# Fitting an antibody to a charged and oily surface

How does an antibody cover oily side chains when charged ones sit right beside them? Burying a hydrophobic patch is generally favorable, but taking water from a charge is costly unless a partner replaces it. A largely helical site on a SnoaL-like protein from Chloroflexota poses this problem.

Target sequence: MHSSHDLIERFWQTMSERRFEDLAVFLHDDFTCEWPQTRERIRGKENYIAVNANYPGEWTITIHRILASENEAVTLCTMAFQGQQETAISFFELRDSLIVKEVDYWPEPYTAPDWRAQWVEIMK

Starting antibody Fv: VH: QVQLVQSGAEVKKPGSSVKVSCKASGGDFDDLKYSWVRQAPGQGLEWMGGIYGFLDTANYAQKFQGRVTITADESSAYMELSSLRSEDTAVYYCATNEYKTTASGKEYWGQGTLVTVSS VL: DIQMTQSPSTLSASVGDRVTITCRASQNVVNFVAWYQQKPGKAPNLLIYKASNLQTGVPSRFSGSGSGTEFTLTISSLQPDDLATYYCQQRLPLKTFGQGTKVEVK

All structures and outcomes here are computed, with no laboratory measurement. H: and L: mark the antibody's heavy and light chains, each numbered sequentially, and target residues have no prefix. Each mutant is compared with the parent sequence, the best design so far, which changes only when a mutant improves on it.

## 1. H:Leu55

Would changing H:leucine 55 to glycine hurt binding?

Prediction: Yes, badly. In CDR-H2, the leucine rests against Leu7, Val25 and Phe26. The mutant cannot be placed reliably on the target, but glycine probably uncovers this oily patch and loosens the loop.

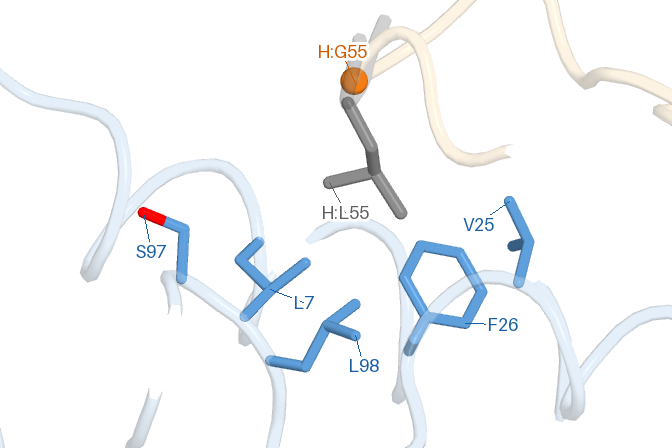
H:leucine 55 to glycine, with the old residue gray, the new orange, and target residues including Leu7, Val25 and Phe26 blue. Each close-up shows one of several predicted models, with close polar atoms joined by dashes; the text counts only contacts that most of the models share.

## 2. H:Tyr52, H:Tyr99 and L:Arg91

Do H:tyrosine 52 to serine, H:tyrosine 99 to asparagine and L:arginine 91 to leucine make a stronger partner?

Prediction: No, a far weaker one. Both tyrosines cover Val25 and Phe26 and make hydrogen bonds, while L:Arg91 only grazes Glu21. No dependable complex emerges, so the lost rings are only a plausible cause.

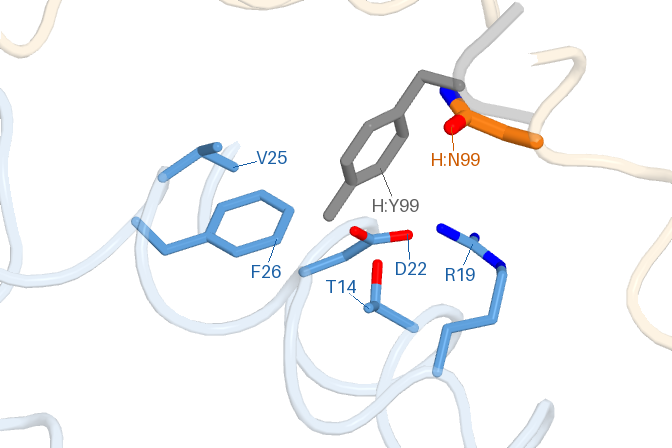
H:tyrosine 99 to asparagine, near Thr14, Asp22 and Phe26.

## 3. H:Tyr52, H:Tyr99 and H:Lys100

Which way does binding move with H:tyrosine 52 to histidine, H:tyrosine 99 to threonine and H:lysine 100 to valine?

Prediction: Sharply downward. The binding geometry becomes uncertain. Removing the lysine's positive charge near Arg10 apparently cannot compensate for shrinking both tyrosines.

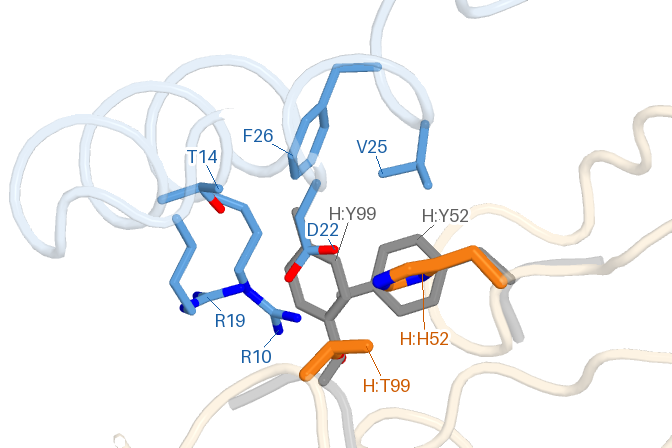
H:tyrosine 99 to threonine and H:tyrosine 52 to histidine, around Arg10, Val25 and Phe26.

## 4. H:Asp31, H:Asn97 and L:Leu92

Would H:aspartate 31 to glutamate, H:asparagine 97 to arginine and L:leucine 92 to phenylalanine be preferred over the parent sequence?

Prediction: Yes, this mutant should bind better, and all three replacements carry forward. H:Arg97 forms a salt bridge with Asp22, where asparagine had no lasting contact. H:Glu31 preserves the bridge to Arg10 and L:Phe92 the packing against Glu46 and Ile49, while H:Thr57 leaves Leu98. The new bridge may help, but its contribution is not isolated.

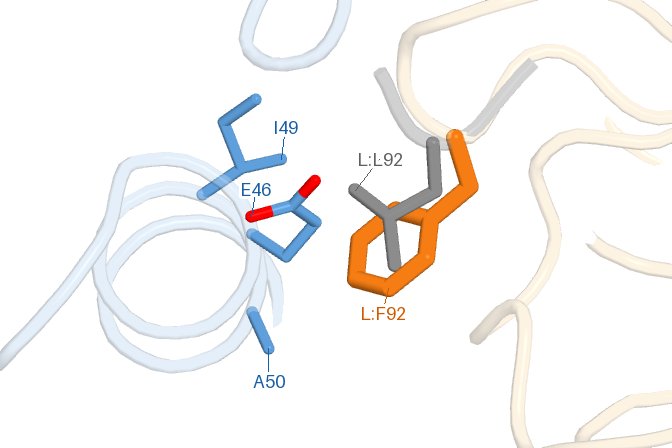
L:leucine 92 to phenylalanine, beside Glu46, Ile49 and Ala50.

## 5. H:Thr57

Would changing H:threonine 57 to arginine weaken the hold?

Prediction: No, likely no real effect, so threonine stays. The longer arginine reaches Leu98, but this added contact seems to be worth little.

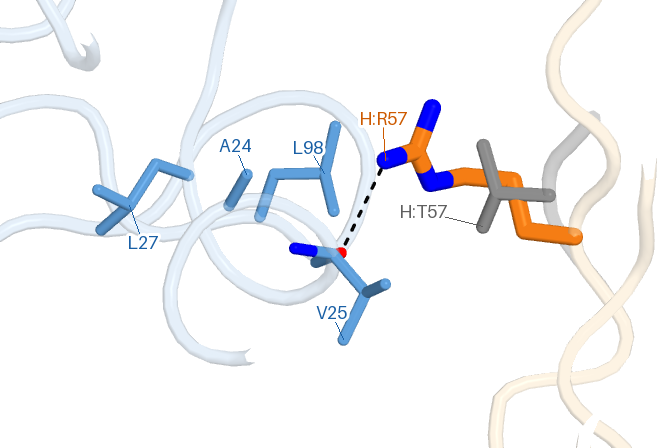
H:threonine 57 to arginine, near Val25 and Leu98.

## 6. H:Asp30, H:Thr57 and L:Phe32

Do H:aspartate 30 to serine, H:threonine 57 to arginine and L:phenylalanine 32 to leucine give the target a stronger partner?

Prediction: No, a weaker one. Serine gives up hydrogen bonds to His2 and Arg10, and leucine only brushes Glu21, Ile49 and Ala53, which the ring covered. H:Tyr52 and H:Tyr99 each lose a hydrogen bond too. H:Arg57 again meets Leu98 and is neutral alone, so suspicion falls on the other two replacements.

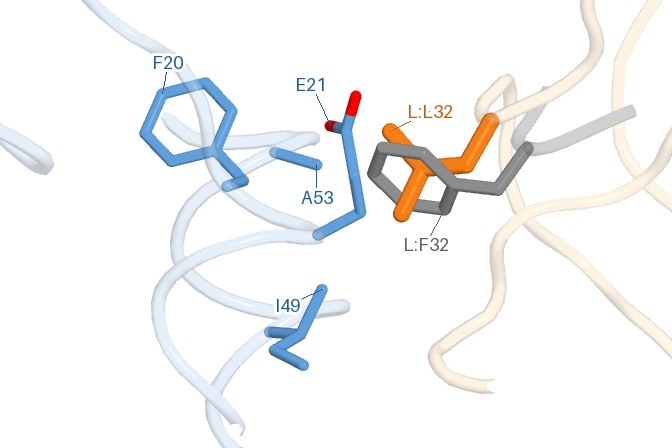
L:phenylalanine 32 to leucine, facing Glu21, Ile49 and Ala53.

## 7. H:Phe54, H:Leu55 and L:Phe32

Where does binding go with H:phenylalanine 54 to valine, H:leucine 55 to phenylalanine and L:phenylalanine 32 to tyrosine?

Prediction: Far downward. In the parent, H:Phe54 lies against His2, Asp6, Leu7 and Arg10. Valine could leave a gap there, while the two larger side chains could crowd their patches. Without a trustworthy complex, the cause stays open.

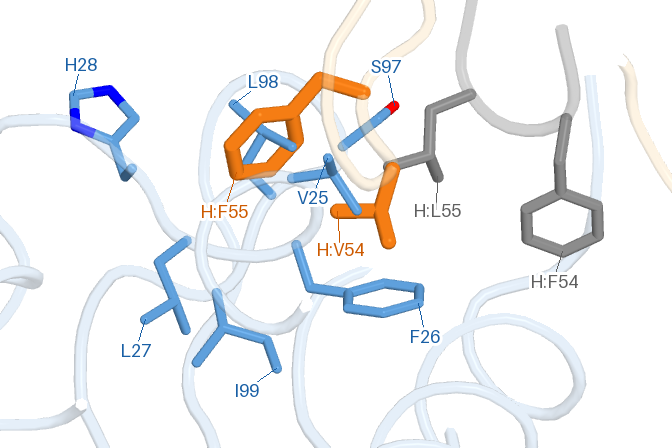
H:leucine 55 to phenylalanine and H:phenylalanine 54 to valine, overlaid on the parent's pose near Val25, Phe26 and Leu98.

## 8. H:Lys33, H:Tyr99 and H:Thr102

Is a mutant with H:lysine 33 to valine, H:tyrosine 99 to phenylalanine and H:threonine 102 to serine preferable?

Prediction: Yes, it should bind better, and it becomes the parent sequence. H:Phe99 loses hydrogen bonds to Thr14 and Asp22's backbone, yet keeps the ring's packing and the backbone bond to Arg19. Valine drops a salt bridge to Asp22, and serine a faint touch on Arg19. Elsewhere, L:Pro93 gains Ile49. These contacts do not readily explain the improvement, though H:Arg97 may make the lysine redundant.

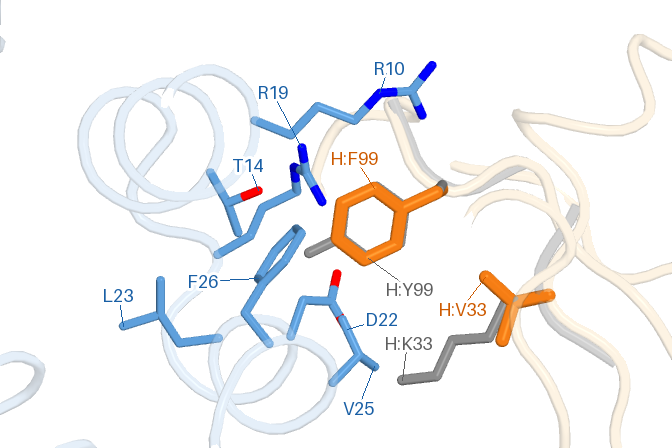
H:tyrosine 99 to phenylalanine and H:lysine 33 to valine, around Thr14, Asp22 and Phe26.

## 9. H:Tyr34, H:Lys100 and L:Phe32

Would H:tyrosine 34 to phenylalanine, H:lysine 100 to glutamate and L:phenylalanine 32 to leucine hurt?

Prediction: Yes, binding should suffer. Neither ring at H:34 steadily contacts the target, and either residue at H:100 only skims it. The clearest loss is at L:32, where leucine keeps Glu21 but releases Ile49 and Ala53.

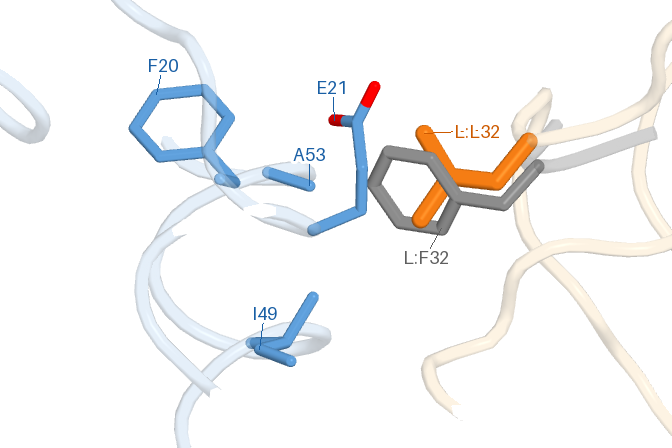
L:phenylalanine 32 to leucine, beside Glu21, Ile49 and Ala53.

## 10. H:Asp30, H:Arg97 and L:Phe92

Do H:aspartate 30 to histidine, H:arginine 97 to histidine and L:phenylalanine 92 to tryptophan make a stronger binder?

Prediction: No, a much weaker one. H:His30 loses the hydrogen bond to His2, H:His97 the salt bridge to Asp22, and L:Trp92 the contact with Ile49. Any of these could contribute.

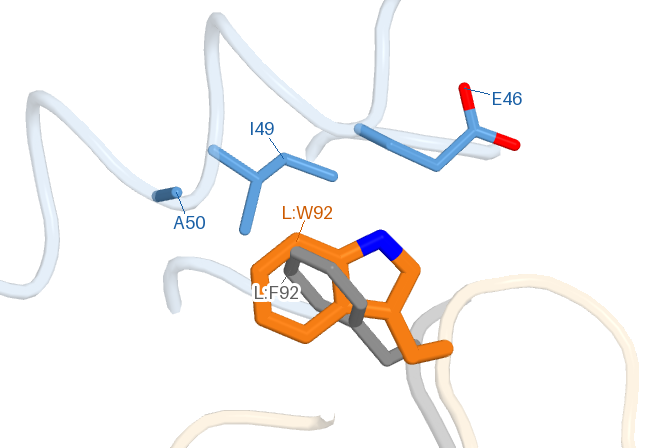
L:phenylalanine 92 to tryptophan, near Glu46, Ile49 and Ala50.

## 11. L:Pro93

Which direction does binding take with L:proline 93 to serine?

Prediction: Upward, and serine joins the parent sequence. In CDR-L3, proline touches Ala24, Lys45, Glu46 and Ile49 but cannot donate a hydrogen bond. Serine keeps only Glu46 and hydrogen-bonds to it, suggesting that satisfying this carboxylate outweighs the broader packing.

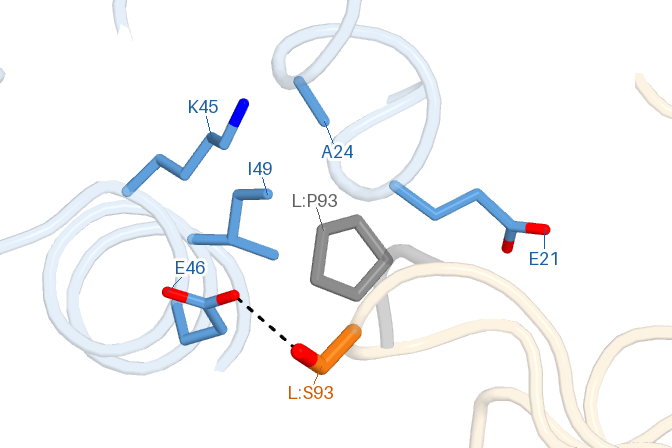
L:proline 93 to serine, near Lys45, Glu46 and Ile49.

## 12. H:Tyr34, H:Thr57 and L:Asn31

Would H:tyrosine 34 to phenylalanine, H:threonine 57 to arginine and L:asparagine 31 to tyrosine harm binding?

Prediction: Yes, they are expected to. Arginine leans on Leu98 and tyrosine reaches Ala53, while H:Phe34 stays uninvolved. However, H:Asp30 and H:Tyr52 lose their hydrogen bonds around His2 and Arg10, which may cost more than the new packing returns.

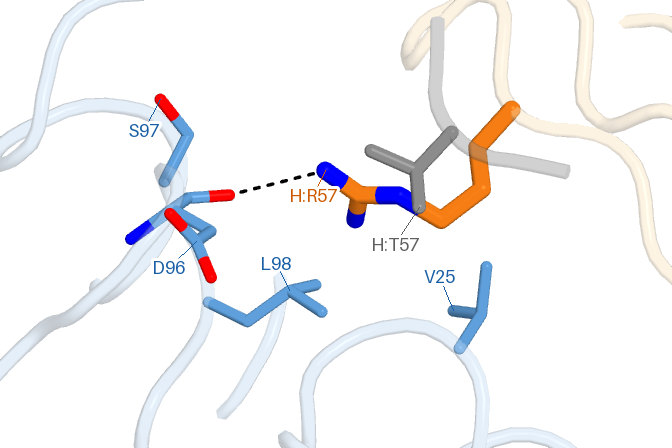
H:threonine 57 to arginine, beside Ser97 and Leu98.

## 13. H:Lys100, L:Asn31 and L:Phe32

Does the target gain a stronger partner from H:lysine 100 to glutamate, L:asparagine 31 to tyrosine and L:phenylalanine 32 to leucine?

Prediction: No, a weaker one. Glutamate adds a salt bridge to Arg10, and tyrosine a hydrogen bond to Ala53's backbone. These gains apparently fail to offset leucine's retreat from Ile49 and Ala53.

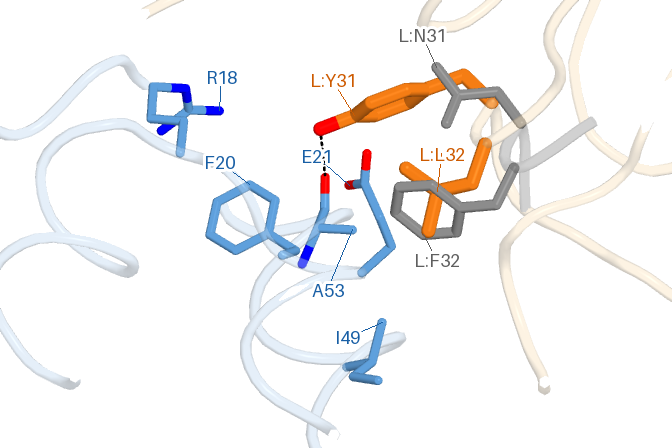
L:phenylalanine 32 to leucine and L:asparagine 31 to tyrosine, near Glu21, Ile49 and Ala53.

## 14. L:Phe32

How does binding move with L:phenylalanine 32 to leucine alone?

Prediction: Downward. Leucine again holds only Glu21, and new contacts from L:Gln27 and L:Arg91 do not rescue it. With the replacement isolated, the likely lesson is that spanning Glu21, Ile49 and Ala53 takes the reach of a ring.

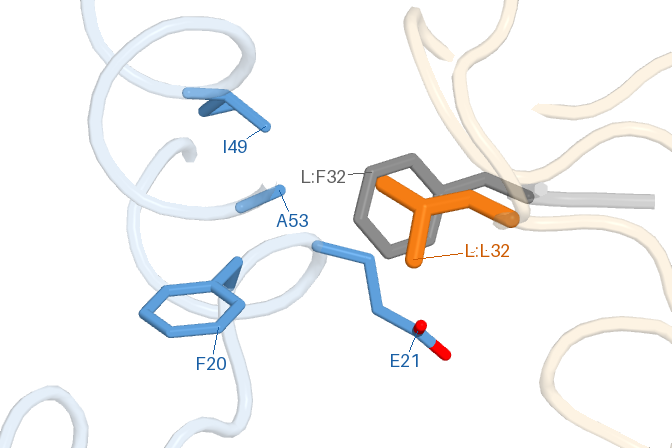
L:phenylalanine 32 to leucine, with Phe20, Glu21, Ile49 and Ala53.

## 15. L:Phe92

Would L:phenylalanine 92 to glutamate be preferred for engaging the target?

Prediction: No, the parent sequence should bind far better. Glutamate still meets Glu46 and Ile49 but loses Ala50. A negative charge between another carboxylate and an oily side chain probably brings both repulsion and a cost for shedding water.

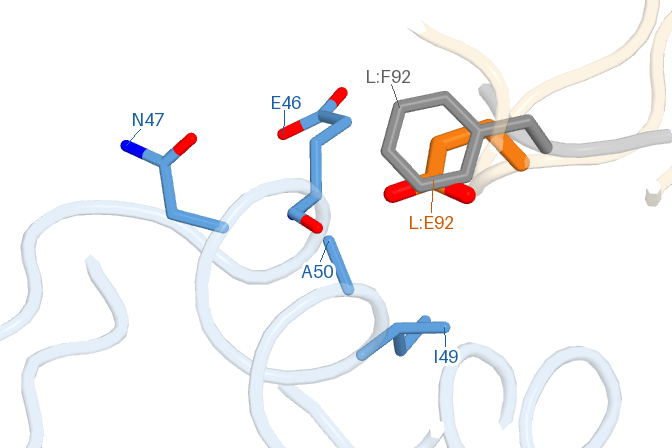
L:phenylalanine 92 to glutamate, facing Glu46, Ile49 and Ala50.

## 16. H:Glu31, H:Tyr52 and L:Ser93

Would H:glutamate 31 to proline, H:tyrosine 52 to threonine and L:serine 93 to arginine loosen the grip?

Prediction: Yes, greatly. Arg10 loses the glutamate's salt bridge and the tyrosine's hydrogen bond, although H:Asp30 now bridges to it. Threonine keeps Val25 but misses Phe26, and arginine forfeits the hydrogen bond to Glu46. The blame cannot be divided among them.

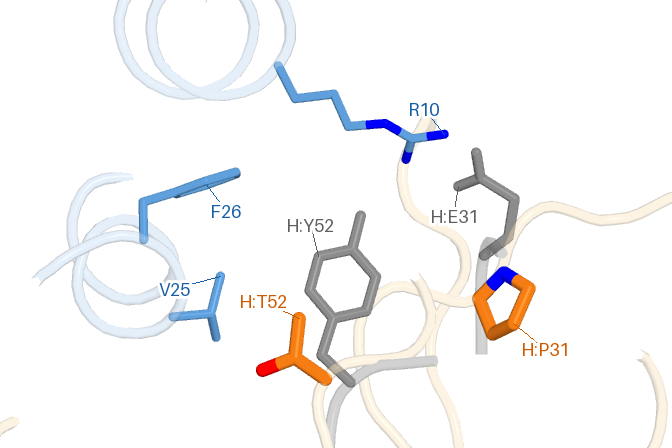
H:tyrosine 52 to threonine and H:glutamate 31 to proline, around Arg10, Val25 and Phe26.

## 17. L:Ser93

Does L:serine 93 to leucine make a stronger partner?

Prediction: No, a weaker one. Leucine still touches Glu46 but lacks a hydroxyl, supporting the idea that serine's hydrogen bond matters.

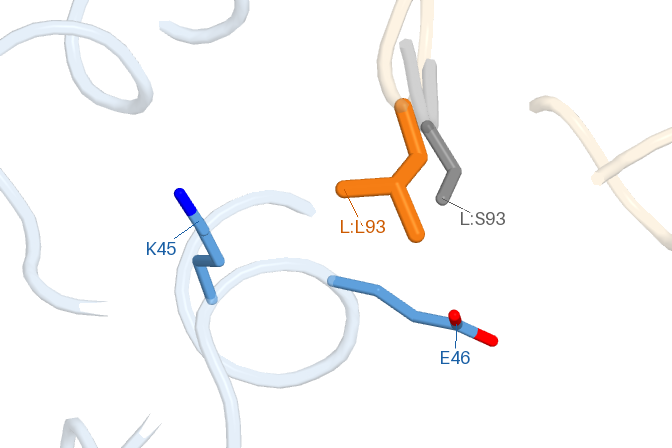
L:serine 93 to leucine, beside Lys45 and Glu46.

## What this target wants

The best design is mutant 11, which inherits the replacements of mutants 4 and 8. It has a confidently modelled interface and is predicted to bind far better than the starting antibody.

Final sequence: VH: QVQLVQSGAEVKKPGSSVKVSCKASGGDFDELVYSWVRQAPGQGLEWMGGIYGFLDTANYAQKFQGRVTITADESSAYMELSSLRSEDTAVYYCATREFKTSASGKEYWGQGTLVTVSS VL: DIQMTQSPSTLSASVGDRVTITCRASQNVVNFVAWYQQKPGKAPNLLIYKASNLQTGVPSRFSGSGSGTEFTLTISSLQPDDLATYYCQQRFSLKTFGQGTKVEVK

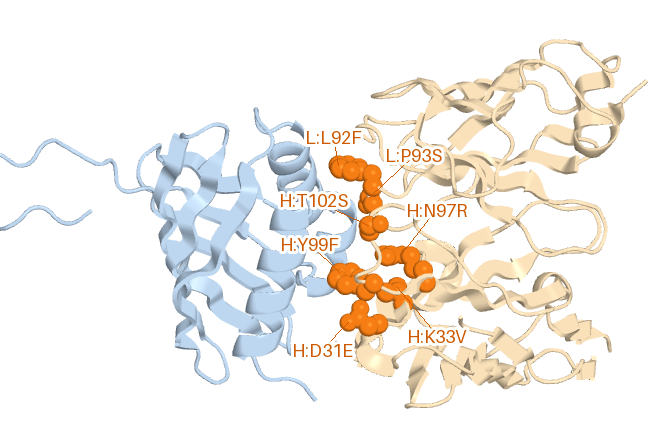
The final complex, with the target pale blue, the antibody pale orange and the replaced side chains as orange spheres.

The predictions favor hydrophobic cover on two patches. Around Leu7, Val25 and Phe26, that means leucine at H:55 and rings at H:52, H:54 and H:99, although these rings are tested only in combinations. The hydroxyl at H:99 appears dispensable. Around Ile49, Ala50 and Ala53, it means phenylalanine at L:32 and L:92.

They also favor partners for the neighboring polar groups: acidic residues at H:30 and H:31 for His2 and Arg10, arginine at H:97 for Asp22, and serine at L:93 for Glu46. Of these, only the serine is tested alone.

They argue against glycine at H:55, leucine at L:32 or L:93, glutamate at L:92, and shrinking the heavy chain's contact rings. Extra contacts from H:57, H:100 or L:31 bring no predicted gain in the mutants tried, so preserving the two covered patches and their polar partners comes first.